# Side-chain swaps in a nanobody against a thioredoxin family protein

The target was a thioredoxin family protein from Chloroflexota.

Target sequence: MKIELLWFDGCPNHKAADKLLSQTLSELDISDPIQRIEVPDLATGEQTKFAGSPSIRIDDIDIDPTYEDTGDYTPRCRVYFTSDGFKGVPEKAWIVDSLGRASQEIAALNS

Starting nanobody, numbered sequentially along the chain: QVQLQESGGGLVQPGGSLRLSCAASGTIANIRFLGWYRQAPGKERELVASITNKGKSLYAESVEGRFTISRDNVKNTLYLQMNSLKPEDTAMYYCRDHTRGSWGQGTQVTVSS

Predicted structure:
Amino acid sequence: MKIELLWFDGCPNHKAADKLLSQTLSELDISDPIQRIEVPDLATGEQTKFAGSPSIRIDDIDIDPTYEDTGDYTPRCRVYFTSDGFKGVPEKAWIVDSLGRASQEIAALNS
Amino acid sequence: QVQLQESGGGLVQPGGSLRLSCAASGTIANIRFLGWYRQAPGKERELVASITNKGKSLYAESVEGRFTISRDNVKNTLYLQMNSLKPEDTAMYYCRDHTRGSWGQGTQVTVSS
Repeated sequence: MKIELLWFDGCPNHKAADKLLSQTLSELDISDPIQRIEVPDLATGEQTKFAGSPSIRIDDIDIDPTYEDTGDYTPRCRVYFTSDGFKGVPEKAWIVDSLGRASQEIAALNS
Repeated sequence: QVQLQESGGGLVQPGGSLRLSCAASGTIANIRFLGWYRQAPGKERELVASITNKGKSLYAESVEGRFTISRDNVKNTLYLQMNSLKPEDTAMYYCRDHTRGSWGQGTQVTVSS
């Protein structure tokens, strides 16, 4: 599976998101590497359809279930509406669900 | 489609224990991610624990050390052992196949003196 962390240096929350993502993968014994993608300018934001820092994608799908492409790709901070209120990092549950979704192809091949 | 049915909920005193079961209608051995969620009244559904088909598990911080998730791939059953229960554990508990996105019907756990 493809695991991406998109980040902007002006928003320090990517460090907490990296830790959360890395810990979740380790706990579940997932060895797929994290591709860490810096988005320092609008051109890179446009190429990646950057939704703000930090963003996590699994198989090209944003892990936030409420994600919408707004068309604003500027390097900026992202705010998440989590079950525990507004946060600057995504929820662990969204990572687990997205990993499960990404595993659906393997289950279909084995059936 | 694999269907999921929870059981084992009930009323229990603080400090008590319950064991939830989630029976699957088919094989779970190749379902890579299974889990338990809970939803308290007026709150969003939250992840409690998850387990892989190789037995690796993770837990929400609020239940770590008190709850244990397990799976029996022979009996096609997912379990949640809940110890040292607190009133804040009161919720409807759901099992979920994270791989296919399906849910059980839920079983109520009420922790009250």

All structures and binding effects were computed, and none was measured.

## CDR2 and the target surface around Leu28

Round 1 tested Leu58Ile in CDR2, where the leucine lay against target Glu27, Leu28 and Val96. Predicted binding held, and the parent sequence was retained. Isoleucine kept Glu27 and Leu28 but exchanged Val96 for Lys92, suggesting that either hydrophobic isomer could cover this patch.

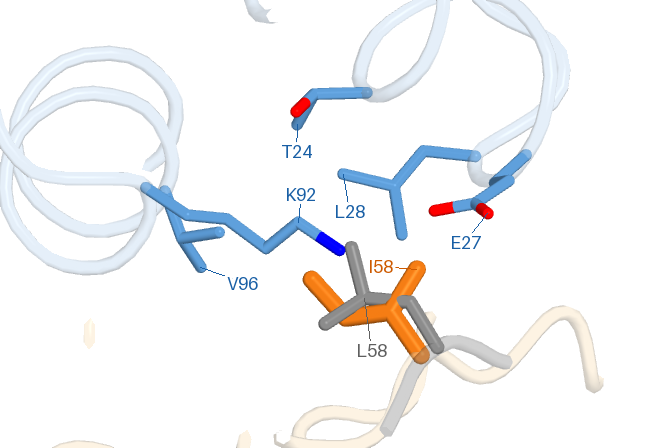
Leu58Ile near Glu27, Leu28, Lys92 and Val96, with the old side chain in gray, the new one in orange and target residues in blue. In every panel, a dashed line is a polar contact in that particular model; the description keeps to bonds found in a majority of the models.

Round 2 introduced Asn53Asp at a CDR2 residue with no persistent target contact. The swap improved predicted binding and was carried forward. Aspartate, similar in shape but negatively charged, formed no persistent contact either, so the contacts did not explain the gain.

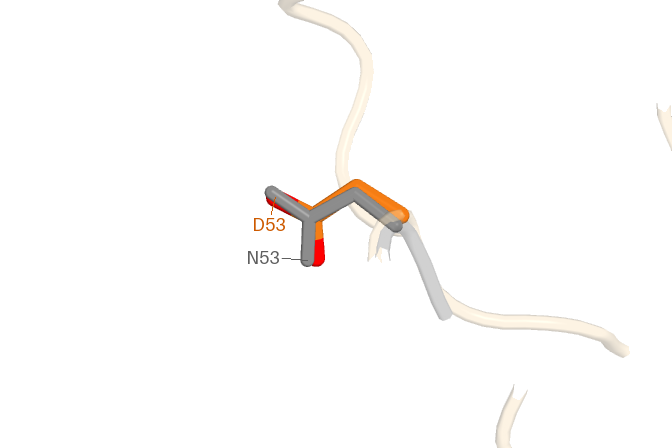
Asn53Asp, with no target residue close enough to be drawn.

In round 3, Ser57Thr added a methyl group to a CDR2 residue that only grazed target Glu27. It was predicted to weaken binding and was dropped. Threonine remained just as peripheral, although binder Leu58 gained contact with target Lys92. The larger side chain may have suited the local backbone less well.

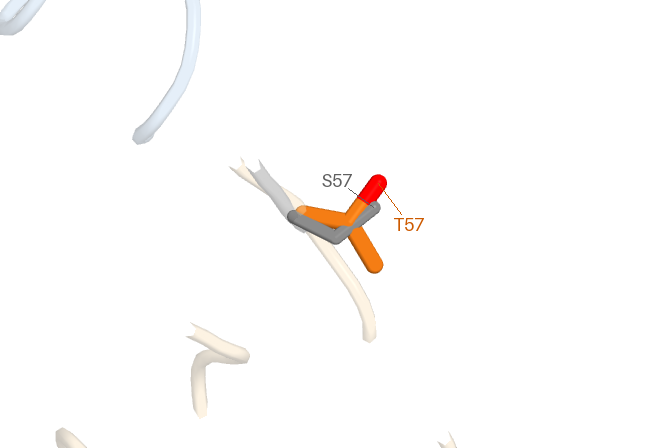
Ser57Thr, with no target residue in drawing range.

Round 4 combined Lys56Ala and Tyr59Phe in CDR2. The lysine rested on target Leu28 and Asp29, while the tyrosine brushed Lys92. The double variant was a stronger predicted binder than the parent sequence, and both swaps were kept. Each new residue retained its predecessor's contacts, so a long, charged side chain appeared unnecessary at position 56. This round alone could not apportion the gain.

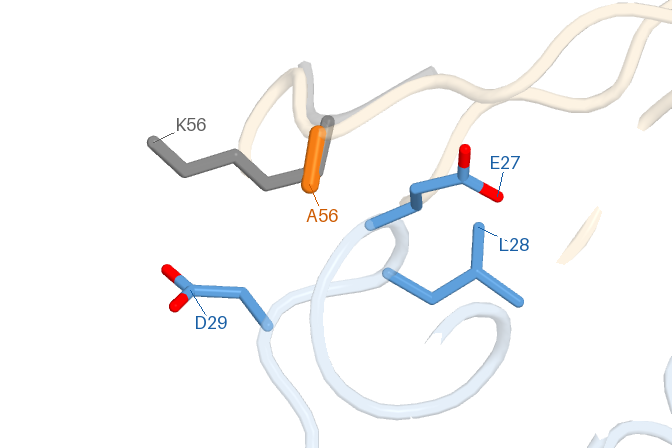
Lys56Ala beside target Glu27, Leu28 and Asp29.

Round 5 tested Thr52Ser, removing a methyl group from a CDR2 residue in contact with target Leu28. Predicted binding improved, and serine joined the parent sequence. It made no lasting target contact. The smaller residue might have let its neighbors settle more comfortably, although the contacts gave no direct evidence of this.

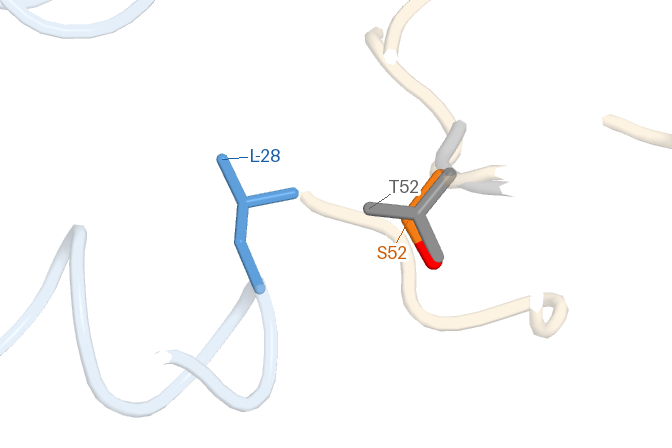
Thr52Ser beside target Leu28.

## CDR3 at target Asp97, and the CDR2 rim

Round 6 placed His98Tyr in CDR3, where histidine pressed against target Val96 and hydrogen-bonded to Asp97. The swap greatly weakened predicted binding and was discarded. Tyrosine touched Val96, Asp97 and Gly100 but made no hydrogen bond to Asp97. Binder Phe33 also lost target Leu99, and binder Ala56 lost target Asp29. The missing bond probably mattered, and the larger ring may have displaced neighboring contacts.

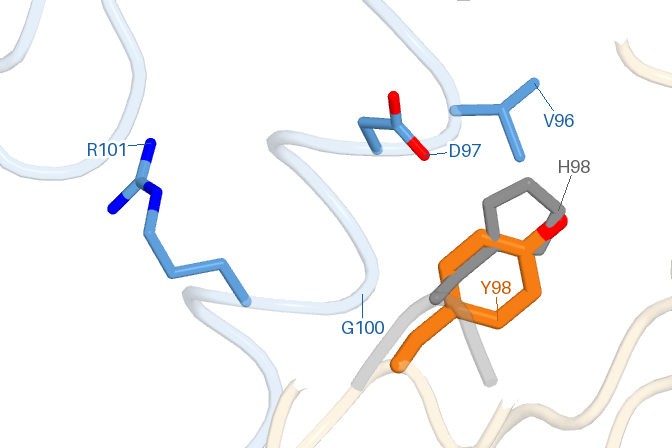
His98Tyr among target Val96, Asp97, Gly100 and Arg101.

Round 7 paired the reversions Asp53Asn and Ala56Lys. In the parent sequence, Asp53 now contacted target Ile106, and Ala56 lay on Leu28 and Asp29. The pair was predicted to weaken binding sharply and was not kept. Asparagine lost Ile106, lysine touched the same residues as alanine, and binder Leu58 lost target Lys92. The result agreed with rounds 2 and 4 without separating the two positions. Restoring a positive charge near acidic Asp29 evidently did not rescue the pair.

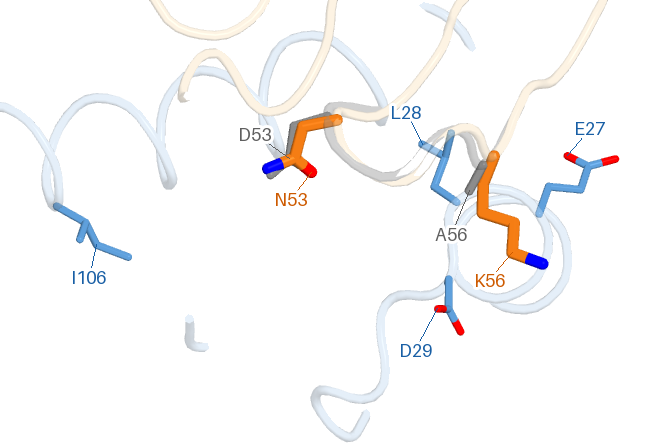
Asp53Asn and Ala56Lys with target Glu27, Leu28, Asp29 and Ile106.

In round 8, Phe59Pro replaced a ring that only skimmed target Lys92. The variant was a far weaker predicted binder than the parent sequence and was set aside. It could not be placed reliably on the target, leaving its contacts unknown. Proline restricts the backbone and lacks an amide hydrogen, so it may have distorted this end of CDR2.

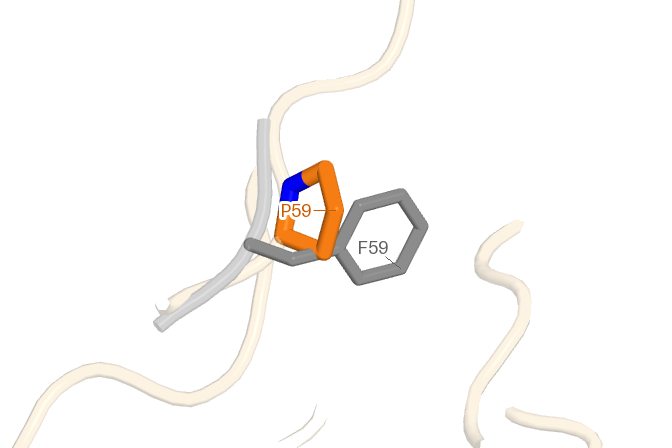
Phe59Pro laid onto the parent's pose, with no target residue near enough to show.

Round 9 tested Phe59Tyr, restoring the hydroxyl on that same ring beside target Lys92. Predicted binding was essentially unchanged, and phenylalanine stayed. Tyrosine had no stable target contact, and binder Leu58 lost Lys92. Since either aromatic residue served, Lys56Ala was the likelier source of the gain in round 4.

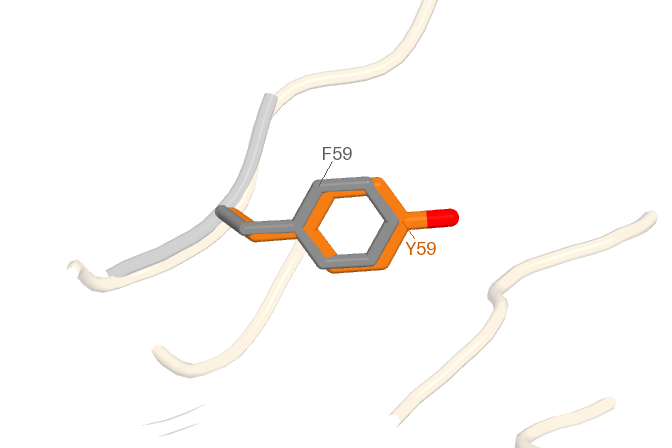
Phe59Tyr, with no target residue close enough to appear.

## The three CDRs along the target helices

Round 10 introduced Arg32Leu in CDR1, where arginine both lay against and hydrogen-bonded to target Ser103. The swap markedly weakened predicted binding and was rejected. Leucine still touched Ser103 but could not form the bond, and binder Tyr37 lost its hydrogen bond to target Asp97. This site appeared to need a long, polar side chain, with hydrophobic contact a poor substitute.

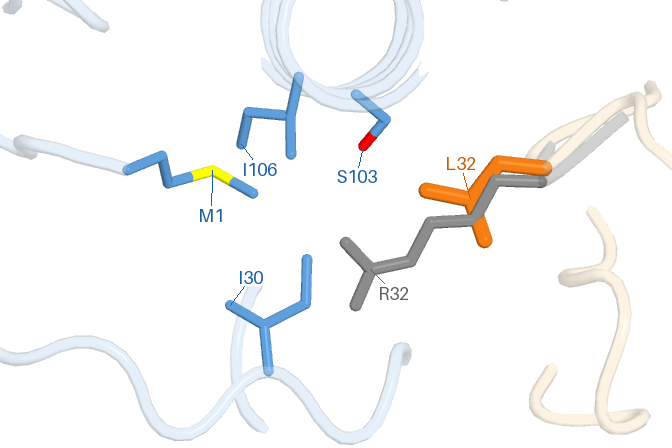
Arg32Leu near target Met1, Ile30, Ser103 and Ile106.

Round 11 repeated Ser57Thr in the updated parent sequence, whose serine lightly touched target Glu27 and Leu28. It was again predicted to weaken binding, and serine was retained. Threonine made the same marginal contacts, so the cost recurred in a different background without a visible cause at the interface.

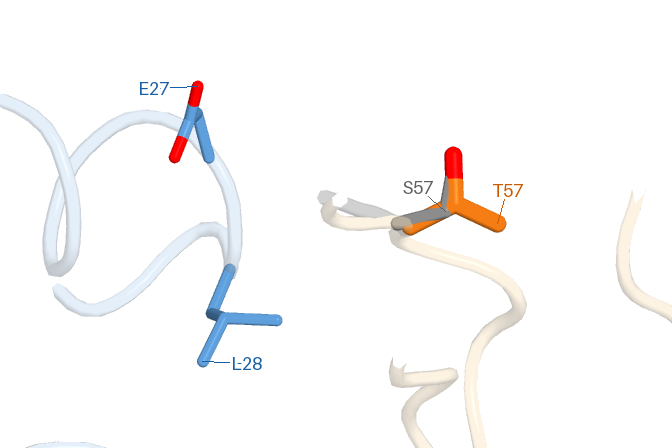
Ser57Thr beside target Glu27 and Leu28.

In round 12, His98Leu replaced the CDR3 histidine that contacted target Val96 and hydrogen-bonded to Asp97. The variant was a weaker predicted binder than the parent sequence and was dropped. Leucine preserved only the Val96 contact. Elsewhere, binder Leu58 reached target Thr24, and framework Glu44 lost target Ser83. Both replacements for His98 thus forfeited the hydrogen bond, a plausible shared cause, while tyrosine's bulk may have accounted for its greater penalty.

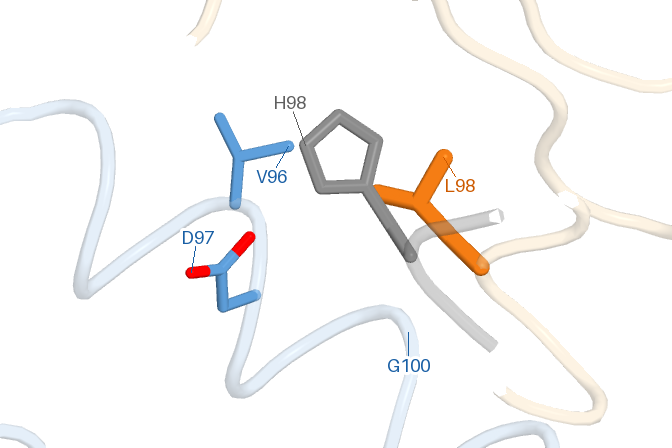
His98Leu with target Val96, Asp97 and Gly100.

Round 13 tested Thr99Asp in CDR3, where threonine made only glancing contact with target Gly100, Arg101 and Ser103. Predicted binding improved, and the swap was carried forward. Aspartate settled against Gly100, although binder Tyr37 lost its hydrogen bond to target Asp97, which was apparently dispensable here. The negative charge may have complemented nearby Arg101, but no salt bridge was seen.

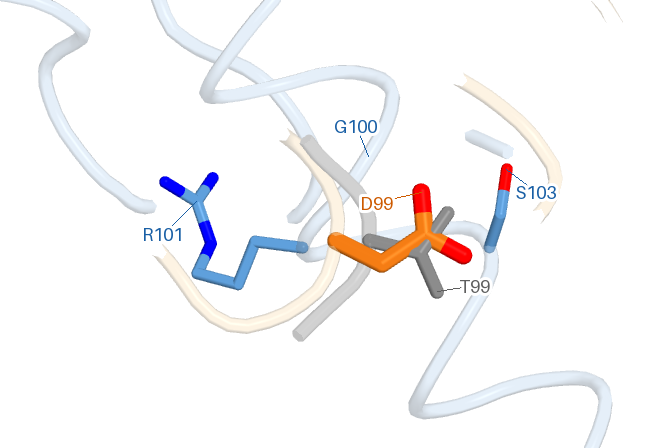
Thr99Asp near target Gly100, Arg101 and Ser103.

Round 14 introduced Ser57Leu at the CDR2 serine bordering target Glu27 and Leu28. The swap weakened predicted binding and was not adopted. Leucine came no closer to those residues, and binder Leu58 lost Glu27. As with threonine, extra nonpolar bulk brought no firmer contact at this position, suggesting that a small residue fitted better.

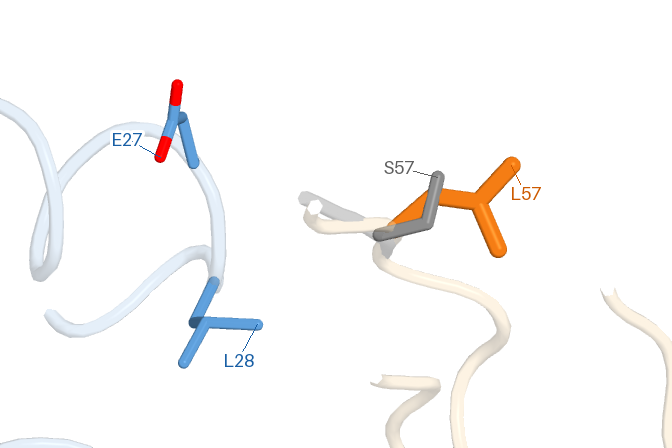
Ser57Leu beside target Glu27 and Leu28.

In round 15, Asp99Gln replaced the CDR3 aspartate resting on target Gly100 with a longer, neutral residue. It was predicted to weaken binding substantially, and aspartate was kept. Glutamine touched Gly100 and Gln104, but binder Phe33, Tyr37 and Ala56 lost target Gly100, Ala93 and Asp29, respectively. Together with round 13, this suggested a preference for a short, acidic side chain, although length and charge were not separated.

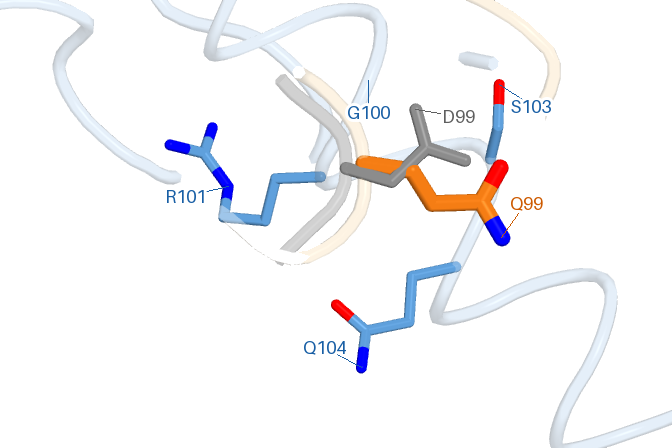
Asp99Gln among target Gly100, Arg101, Ser103 and Gln104.

Round 16 tested Phe33His in CDR1, where the phenyl ring sat against target Leu28, Leu99 and Gly100. The variant was a much weaker predicted binder than the parent sequence and was discarded. No dependable model of the complex emerged. A smaller, polar ring was probably a poor match for this hydrophobic patch, where glycine's lack of a side chain leaves room for close packing.

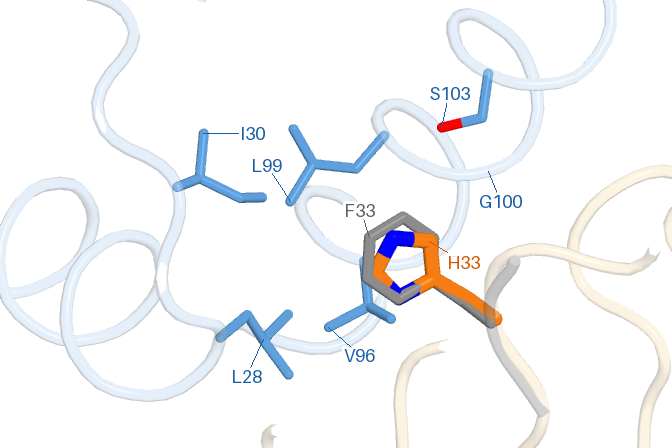
Phe33His laid onto the parent's pose, near target Leu28, Ile30, Val96, Leu99, Gly100 and Ser103.

## The assembled interface

The best design was the one obtained in round 13, carrying Thr52Ser, Asn53Asp, Lys56Ala, Tyr59Phe and Thr99Asp. Its predicted binding was far stronger than that of the starting nanobody, and its interface was modelled with confidence.

Final sequence: QVQLQESGGGLVQPGGSLRLSCAASGTIANIRFLGWYRQAPGKERELVASISDKGASLFAESVEGRFTISRDNVKNTLYLQMNSLKPEDTAMYYCRDHDRGSWGQGTQVTVSS

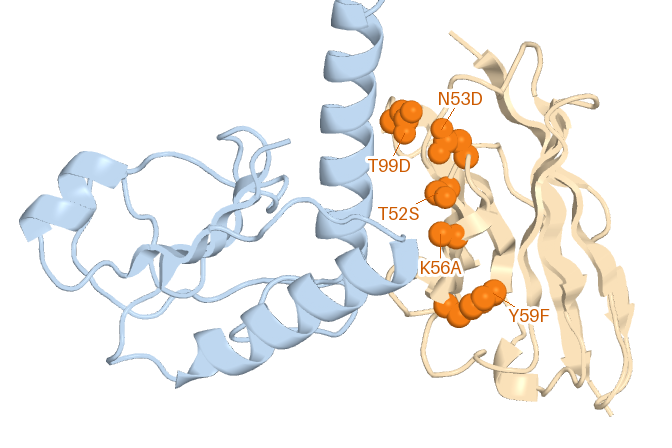
The final complex, with the target in pale blue, the binder in pale orange and side chains that differ from the start as orange spheres.

The predictions favored a hydrophobic center bordered by specific polar contacts. At the center, binder Phe33 covered target Leu28, Leu99 and Gly100, while leucine or isoleucine at binder position 58 lay over Glu27 and Leu28. Hydrogen bonds from binder His98 to target Asp97 and from binder Arg32 to target Ser103 appeared important. Binder Arg96 formed a salt bridge with target Asp97, framework Tyr37 and Leu47 rested on target Ala93, and framework Glu44 met target Ser83, but none of these binder positions was varied.

Around the binder's rim, the predictions favored small side chains (Ser52, Ser57 and probably Ala56), aspartate at positions 53 and 99, and either phenylalanine or tyrosine at 59. They disfavored histidine in place of Phe33, replacements that removed the hydrogen bonds of Arg32 or His98, added bulk at 57, proline at 59 and glutamine at 99.